The target is a bacterial type-4 uracil-DNA glycosylase: MSEYEELRAACLQCTACALAEKRRQVVFGVGPVPCDLMLIGEAPGADEDEQGIPFVGRAGQLLTKMLSSVNINREADIYIANICKCRPPENRNPEPEEANACKHWLQDQIRLVQPRIMVLAGSVAMRNMLGEEMPGITKARGQWTVCEGIDTLIIFHPSYLLRNASSAVGSPKWLTWQDLRAVKSALEYKKLEGQES

The starting binder is a nanobody: EVQLLESGGGLVQPGGSLRLSCAASGFSSDYPEDSWVRQAPGKGPEWVSGIVWIIDFYYYADSVKGRFTISRDNSKNTLYLQMNSLRAEDTAVYYCARSKQGYPASVSGIDYRGQGTLVTVSS

Computed backbone of the complex, before any changes:
Amino acid sequence: MSEYEELRAACLQCTACALAEKRRQVVFGVGPVPCDLMLIGEAPGADEDEQGIPFVGRAGQLLTKMLSSVNINREADIYIANICKCRPPENRNPEPEEANACKHWLQDQIRLVQPRIMVLAGSVAMRNMLGEEMPGITKARGQWTVCEGIDTLIIFHPSYLLRNASSAVGSPKWLTWQDLRAVKSALEYKKLEGQES
Amino acid sequence: EVQLLESGGGLVQPGGSLRLSCAASGFSSDYPEDSWVRQAPGKGPEWVSGIVWIIDFYYYADSVKGRFTISRDNSKNTLYLQMNSLRAEDTAVYYCARSKQGYPASVSGIDYRGQGTLVTVSS
């Protein structure tokens, strides 16, 4: 069994925080390993909790369409995970102690997935990975930074796009499309670097 | 093989309407951007309208906004341009185009276009 499969098996049995009490199952993460692109969201919702797969509810379906619109295949080109692996009751935001107890799983996922580009989707992911001093998500999205030594872009969480569905230029959905185009361009640049032509 | 075939052009009087169609075949999902581009006699190409249908983006050049409507029938893999309130300056060869990653509102980054269909707006 690979180190990744051992990590997944251990995480599926985790009871390190109170979220274990009401979850249906742990939502570890999904995607190729290794993978050049990794996206990190907040926490599982109801559909994710039921299916054991991150980003499969309405917000996740929108994310999948947004990735497709820039030629990123959800099954082949991206590893998807959340800060918290267990659904908070009533889909509330995770508490700081819940996120902190869960963070070591994500750190090991990053090490094993070996992404060259990371995407942080939403305020919870941004602040947990980069610190509480980060500006609000509206100002921070579209900004490149370095997280865990990895080039990282901040984007809106797809659930925000569901509530703000305008397709007008400058809308949250339009801005997220521009952010994902930037991700695609960065991936292509990294691909050329790796070929050392 | 990739093919784009425009149709629906013709002669129309000012104020009239035409609907252009573009049948596409051979495209994989990695061409998510559709557009219409036109080229008037003796001029360079001009971007007219674009659609990223999977995320419901539809956008237009200022010169056609409010008069033209882009749409797509995904079951037929066909792109449309409904042109209303046509003017003499809309006279051009109209091309449909596909891109892996183009710039919004631009002819830059277009990977494929068809042979075109002529629209003539004249009294």

The site is largely helical. It takes in target residues from Lys65 to Ser69 and from Lys173 to Ser185, including Trp174, Trp177 and Arg181, while target loops supply Asn71, Ser167 and Val169. Numbering runs sequentially along each chain and follows no antibody scheme.

All structures and outcomes here are computed, not measured. Each variant is compared with its parent, the best design so far.

## Tyr59Trp

Binder Tyr59, in CDR2, only grazes target Trp177. With Tyr59Trp, predicted binding comes out stronger than for the parent.

Trp59 now rests against target Trp177, probably because the larger indole bridges a gap that tyrosine leaves. Elsewhere, binder Gln101 gains packing against target Arg181, and binder Lys100 loses its backbone hydrogen bond to target Asn71. This variant becomes the parent.

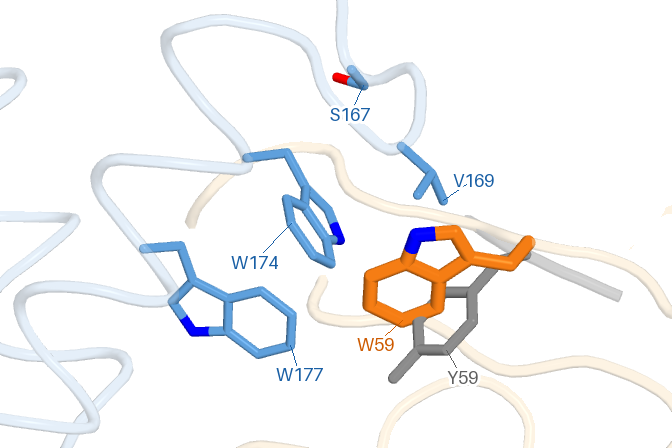
Tyr59Trp, with the old side chain in gray, the new one in orange, and target Ser167, Val169, Trp174 and Trp177 in blue. These views use one predicted model apiece and draw its polar contacts as dashes; a bond that most other predictions lack is treated as absent in the text.

## Ile54Tyr

Binder Ile54, in CDR2, lies against target Lys65 and Ser69. The predicted binding outlook for Ile54Tyr is strongly negative.

The variant cannot be placed reliably, so its contacts are unknown. A long aromatic side chain may not fit where isoleucine meets the helix. Ile54 stays.

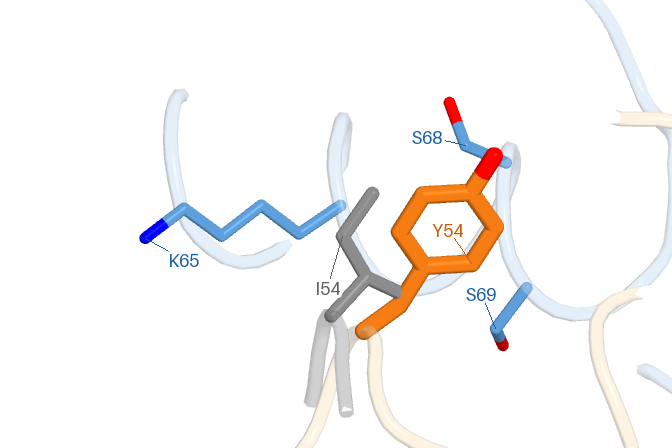
Ile54Tyr beside target Lys65, Ser68 and Ser69.

## Gly102Tyr

In CDR3, the backbone of binder Gly102 hydrogen-bonds to target Arg181. After Gly102Tyr, the binder is expected to hold the target far more loosely than the parent does.

No trustworthy bound structure emerges. Glycine permits close approaches and unusual backbone angles, and the loop may need either here. The swap is dropped.

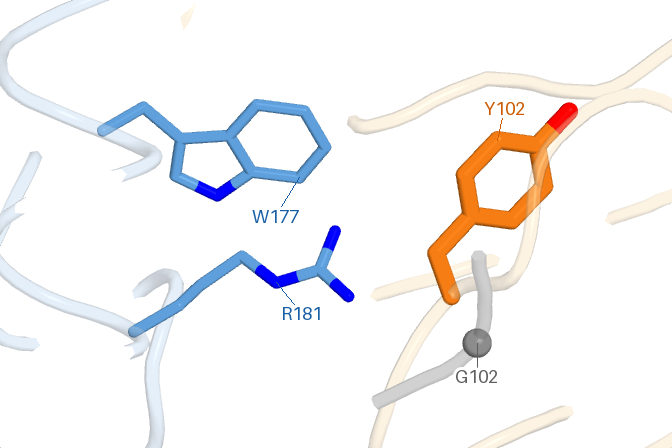
Gly102Tyr with target Trp177 and Arg181.

## Phe57Leu

Binder Phe57, in CDR2, sits among target Ser167, Lys173, Trp174 and Trp177. If Phe57Leu is introduced, the computed verdict for binding is a large improvement.

Leu57 still touches target Ser167, Trp174 and Trp177. In addition, binder Tyr58 now meets target Ser167, and binder Pro104 meets target Trp174. The smaller, more flexible side chain plausibly fills the hydrophobic space while letting its neighbours settle closer. Leu57 is carried forward with Trp59.

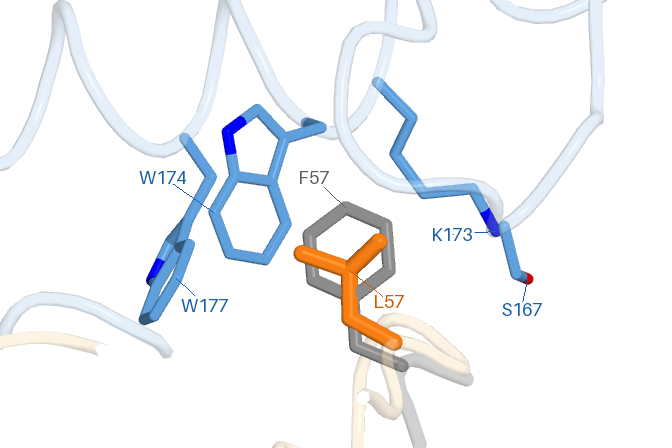
Phe57Leu among target Ser167, Lys173, Trp174 and Trp177.

## Gly102Tyr with Leu57 present

In the new parent, binder Gly102 still bonds to target Arg181 through its backbone. By the model's reckoning, the Gly102Tyr variant is a far weaker binder than this parent.

Tyr102 keeps the bond, and binder Lys100 regains its bond to target Asn71. However, binder Glu33, Trp59 and Gln101 lose their packing against target Trp177, Trp174 and Arg181, respectively. Making room for the ring seems to disturb the surrounding interface, so Gly102 stays.

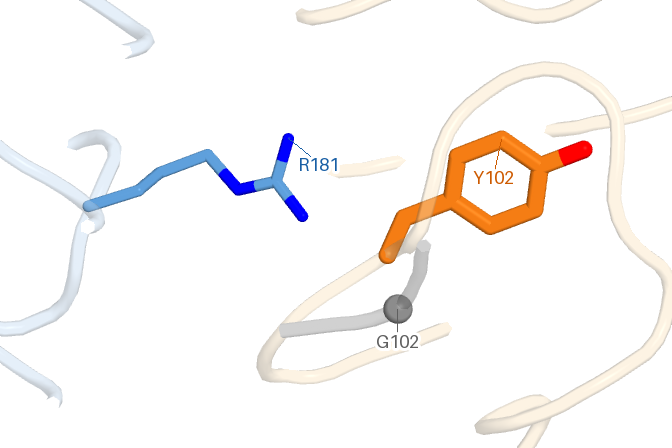
Gly102Tyr next to target Arg181.

## Ala105Phe

Binder Ala105, in CDR3, makes no lasting contact with the target. With Ala105Phe, modelled binding comes out stronger than for the parent.

Phe105 reaches target Val169 and Trp174, probably covering nonpolar surface that is too distant for a methyl group. It joins Leu57 and Trp59 in the parent.

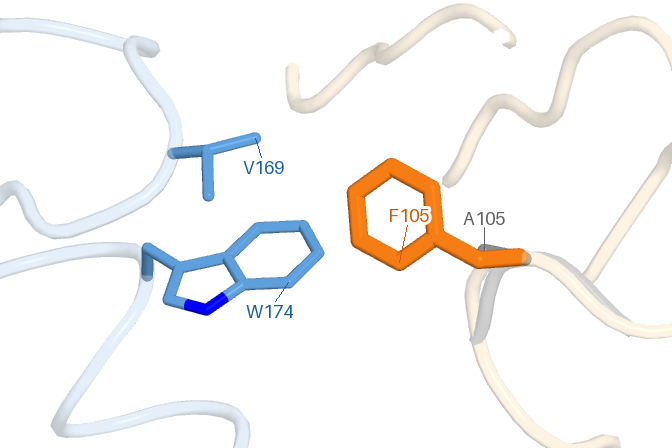
Ala105Phe with target Val169 and Trp174.

## Val52Leu

Binder Val52, in CDR2, leans on target Trp177. For Val52Leu, the computed binding outlook is negative.

Leu52 keeps that contact and adds target Ser69, but binder Ile55 loses touch with that serine, and binder Trp59 with target Val169. The longer side chain appears to gain its contact by displacing its neighbours. Val52 is retained.

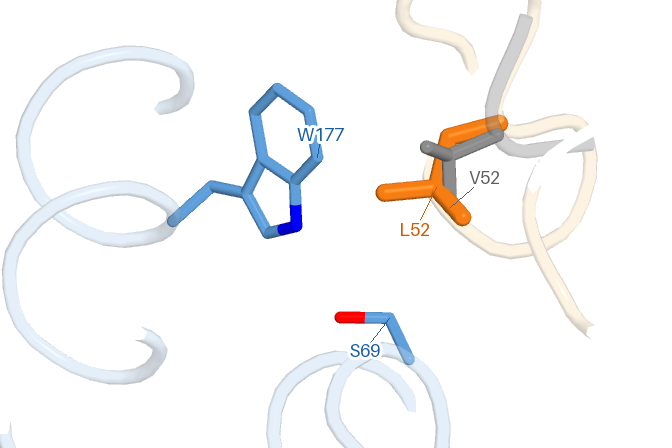
Val52Leu beside target Ser69 and Trp177.

## Asp30Gln

Binder Asp30, in CDR1, makes a backbone hydrogen bond to target Asn71. After Asp30Gln, the binder is predicted to hold on about as tightly as the parent does.

Gln30 makes the same bond. A main-chain contact can be indifferent to side-chain length and charge, which likely explains the tie. The parent keeps Asp30.

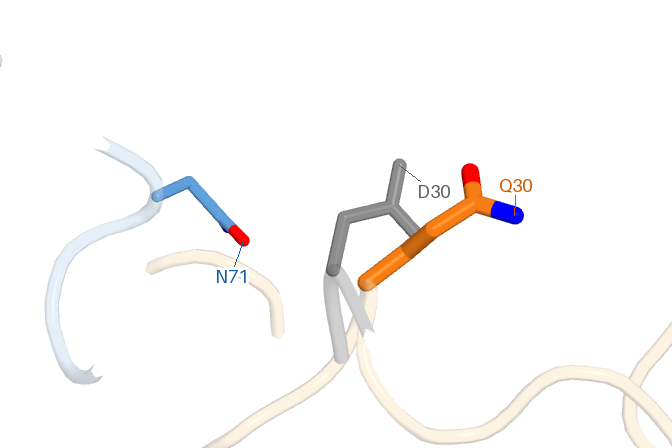
Asp30Gln near target Asn71.

## Leu57Tyr

In the current parent, binder Leu57 contacts target Ser167, Lys173, Trp174 and Trp177. If Leu57Tyr is introduced, the predicted verdict for binding is severe impairment.

The model finds no dependable placement. Like phenylalanine, tyrosine may be too bulky here, and its hydroxyl could be costly to bury. The swap is not kept.

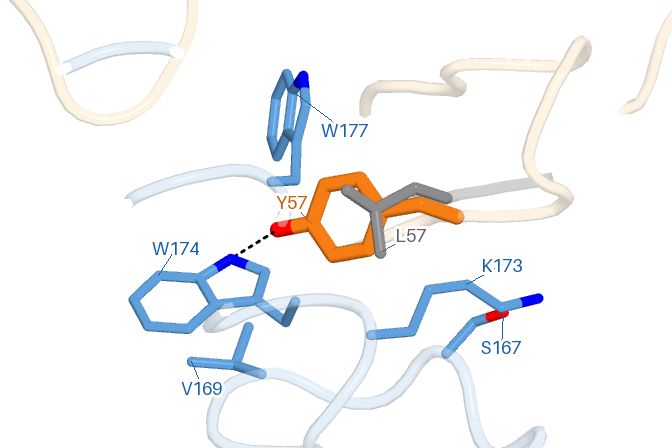
Leu57Tyr with target Ser167, Val169, Lys173, Trp174 and Trp177.

## Leu57Pro

Proline now replaces the same binder leucine, which nestles against target Trp174, Trp177 and their neighbours. By the model's reckoning, Leu57Pro is a far weaker binder than the parent.

Its bound geometry is uncertain. Proline has less reach than leucine and constrains the backbone, so it may both underfill the space and distort CDR2. The parent is unchanged.

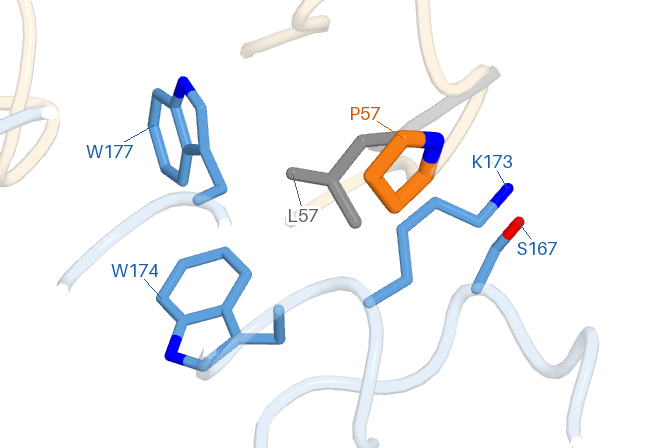
Leu57Pro laid onto the parent's pose, with target Ser167, Lys173, Trp174 and Trp177.

## Leu57Phe

This swap restores the starting residue where binder Leu57 meets target Ser167, Lys173, Trp174 and Trp177. With Leu57Phe, predicted binding comes out far weaker than for the parent.

Phe57 touches the same residues, yet binder Tyr58 parts from target Ser167, and binder Pro104 from target Trp177. This supports the inference that a ring here holds neighbouring residues off the target. Leu57 stays.

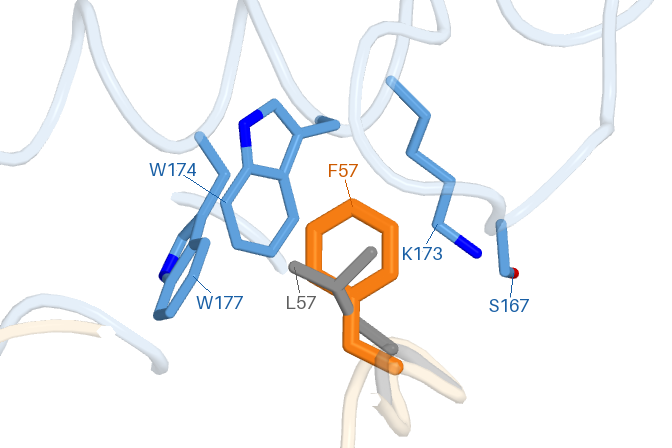
Leu57Phe among target Ser167, Lys173, Trp174 and Trp177.

## Asp56Pro

Binder Asp56, in CDR2, forms backbone hydrogen bonds to target Ser167 and Lys173. The modelled binding outlook for Asp56Pro is negative.

Pro56 preserves these bonds, while the packing of binder Ile55 shifts from target Lys65 to target Lys173. The contacts do not clearly explain the loss, though proline may bend the loop. Asp56 is retained.

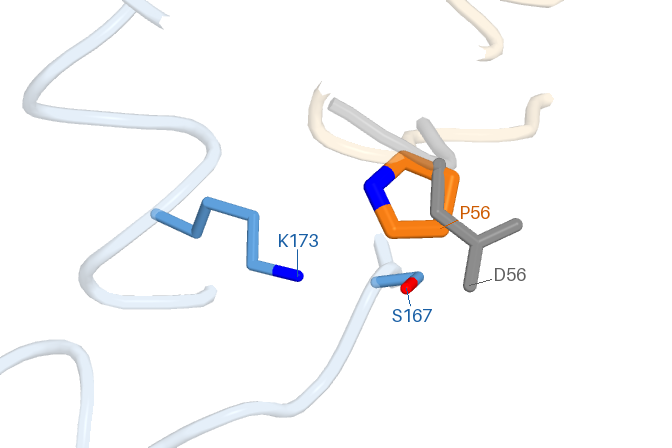
Asp56Pro beside target Ser167 and Lys173.

## Phe105Ile

Binder Phe105 covers target Val169 and Trp174. After Phe105Ile, the binder is expected to grip the target far more loosely than the parent does.

Ile105, like the original alanine, finds no consistent partner. Being hydrophobic is apparently not enough without the reach or flat face of a ring. Phe105 stays.

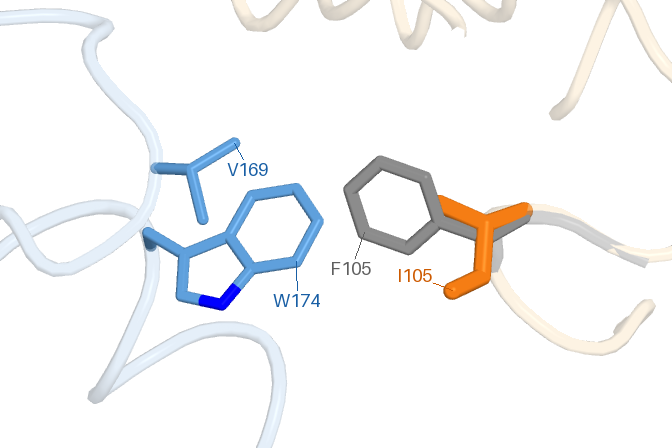
Phe105Ile with target Val169 and Trp174.

## Asp30Asn

This swap removes the charge from binder Asp30, whose backbone bonds to target Asn71. If Asp30Asn is introduced, the computed verdict for binding is essentially no change.

The bond persists, as it does with glutamine, again suggesting that the charge contributes little. Asp30 remains in the parent.

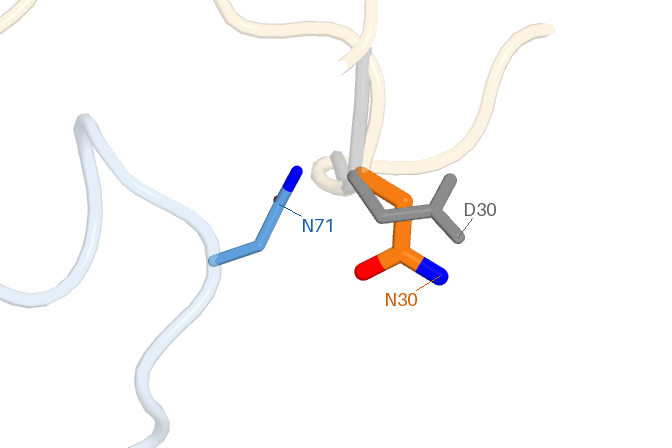
Asp30Asn near target Asn71.

## Ile55Pro

Binder Ile55, in CDR2, fits against target Lys65, Met66, Ser69 and Trp177, and its backbone hydrogen-bonds to target Lys173. By the model's reckoning, Ile55Pro is a far weaker binder than the parent.

No reliable complex is obtained. Proline probably gives up packing that links both helical stretches, and it may also strain the loop. Ile55 is kept.

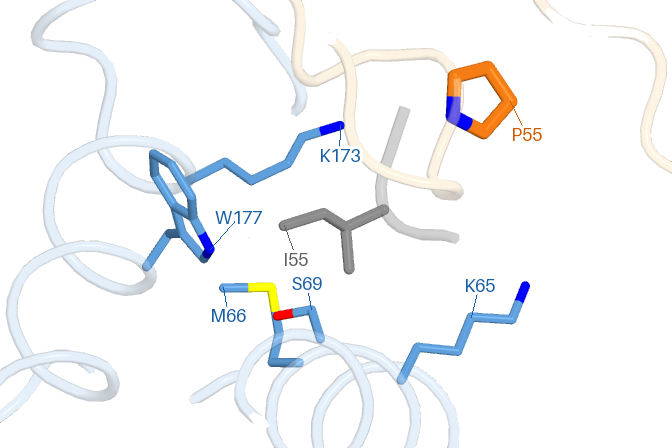
Ile55Pro laid onto the parent's pose, with target Lys65, Met66, Ser69, Lys173 and Trp177.

## The best design

Phe57Leu/Tyr59Trp/Ala105Phe ranks highest. Its interface is confidently modelled, and it is predicted to bind far better than the start.

Its sequence is: EVQLLESGGGLVQPGGSLRLSCAASGFSSDYPEDSWVRQAPGKGPEWVSGIVWIIDLYWYADSVKGRFTISRDNSKNTLYLQMNSLRAEDTAVYYCARSKQGYPFSVSGIDYRGQGTLVTVSS

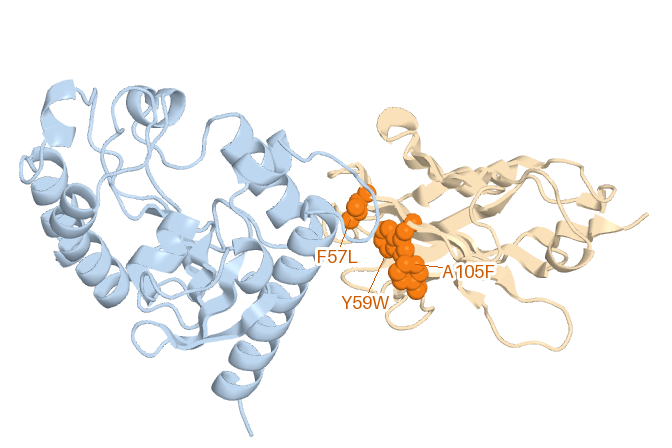
The final complex, with the target in pale blue, the binder in pale orange and the side chains that differ from the start as orange spheres.

## What this target wants

The predictions favor well-fitted hydrophobic cover over target Val169, Trp174 and Trp177. On the binder, that means leucine at 57 and large aromatics at 59 and 105, tryptophan and phenylalanine respectively. Binder Val52, Ile54 and Ile55 extend this aliphatic and aromatic packing from target Trp177 to the helix bearing target Lys65 and Ser69.

Polar contacts complete the modelled interface. Binder Glu33 forms a salt bridge with target Arg181, binder Gln101 and Gly102 hydrogen-bond to that same residue, and Gln101 also bonds to target Ser185. Binder position 30 acts through its backbone and accepts aspartate, asparagine or glutamine.

The predictions disfavor tyrosine at binder positions 54 and 102, phenylalanine or tyrosine at 57, leucine at 52, isoleucine at 105, and proline anywhere from 55 to 57. They favor added bulk where it reaches uncovered nonpolar surface and leaves the neighbouring packing intact.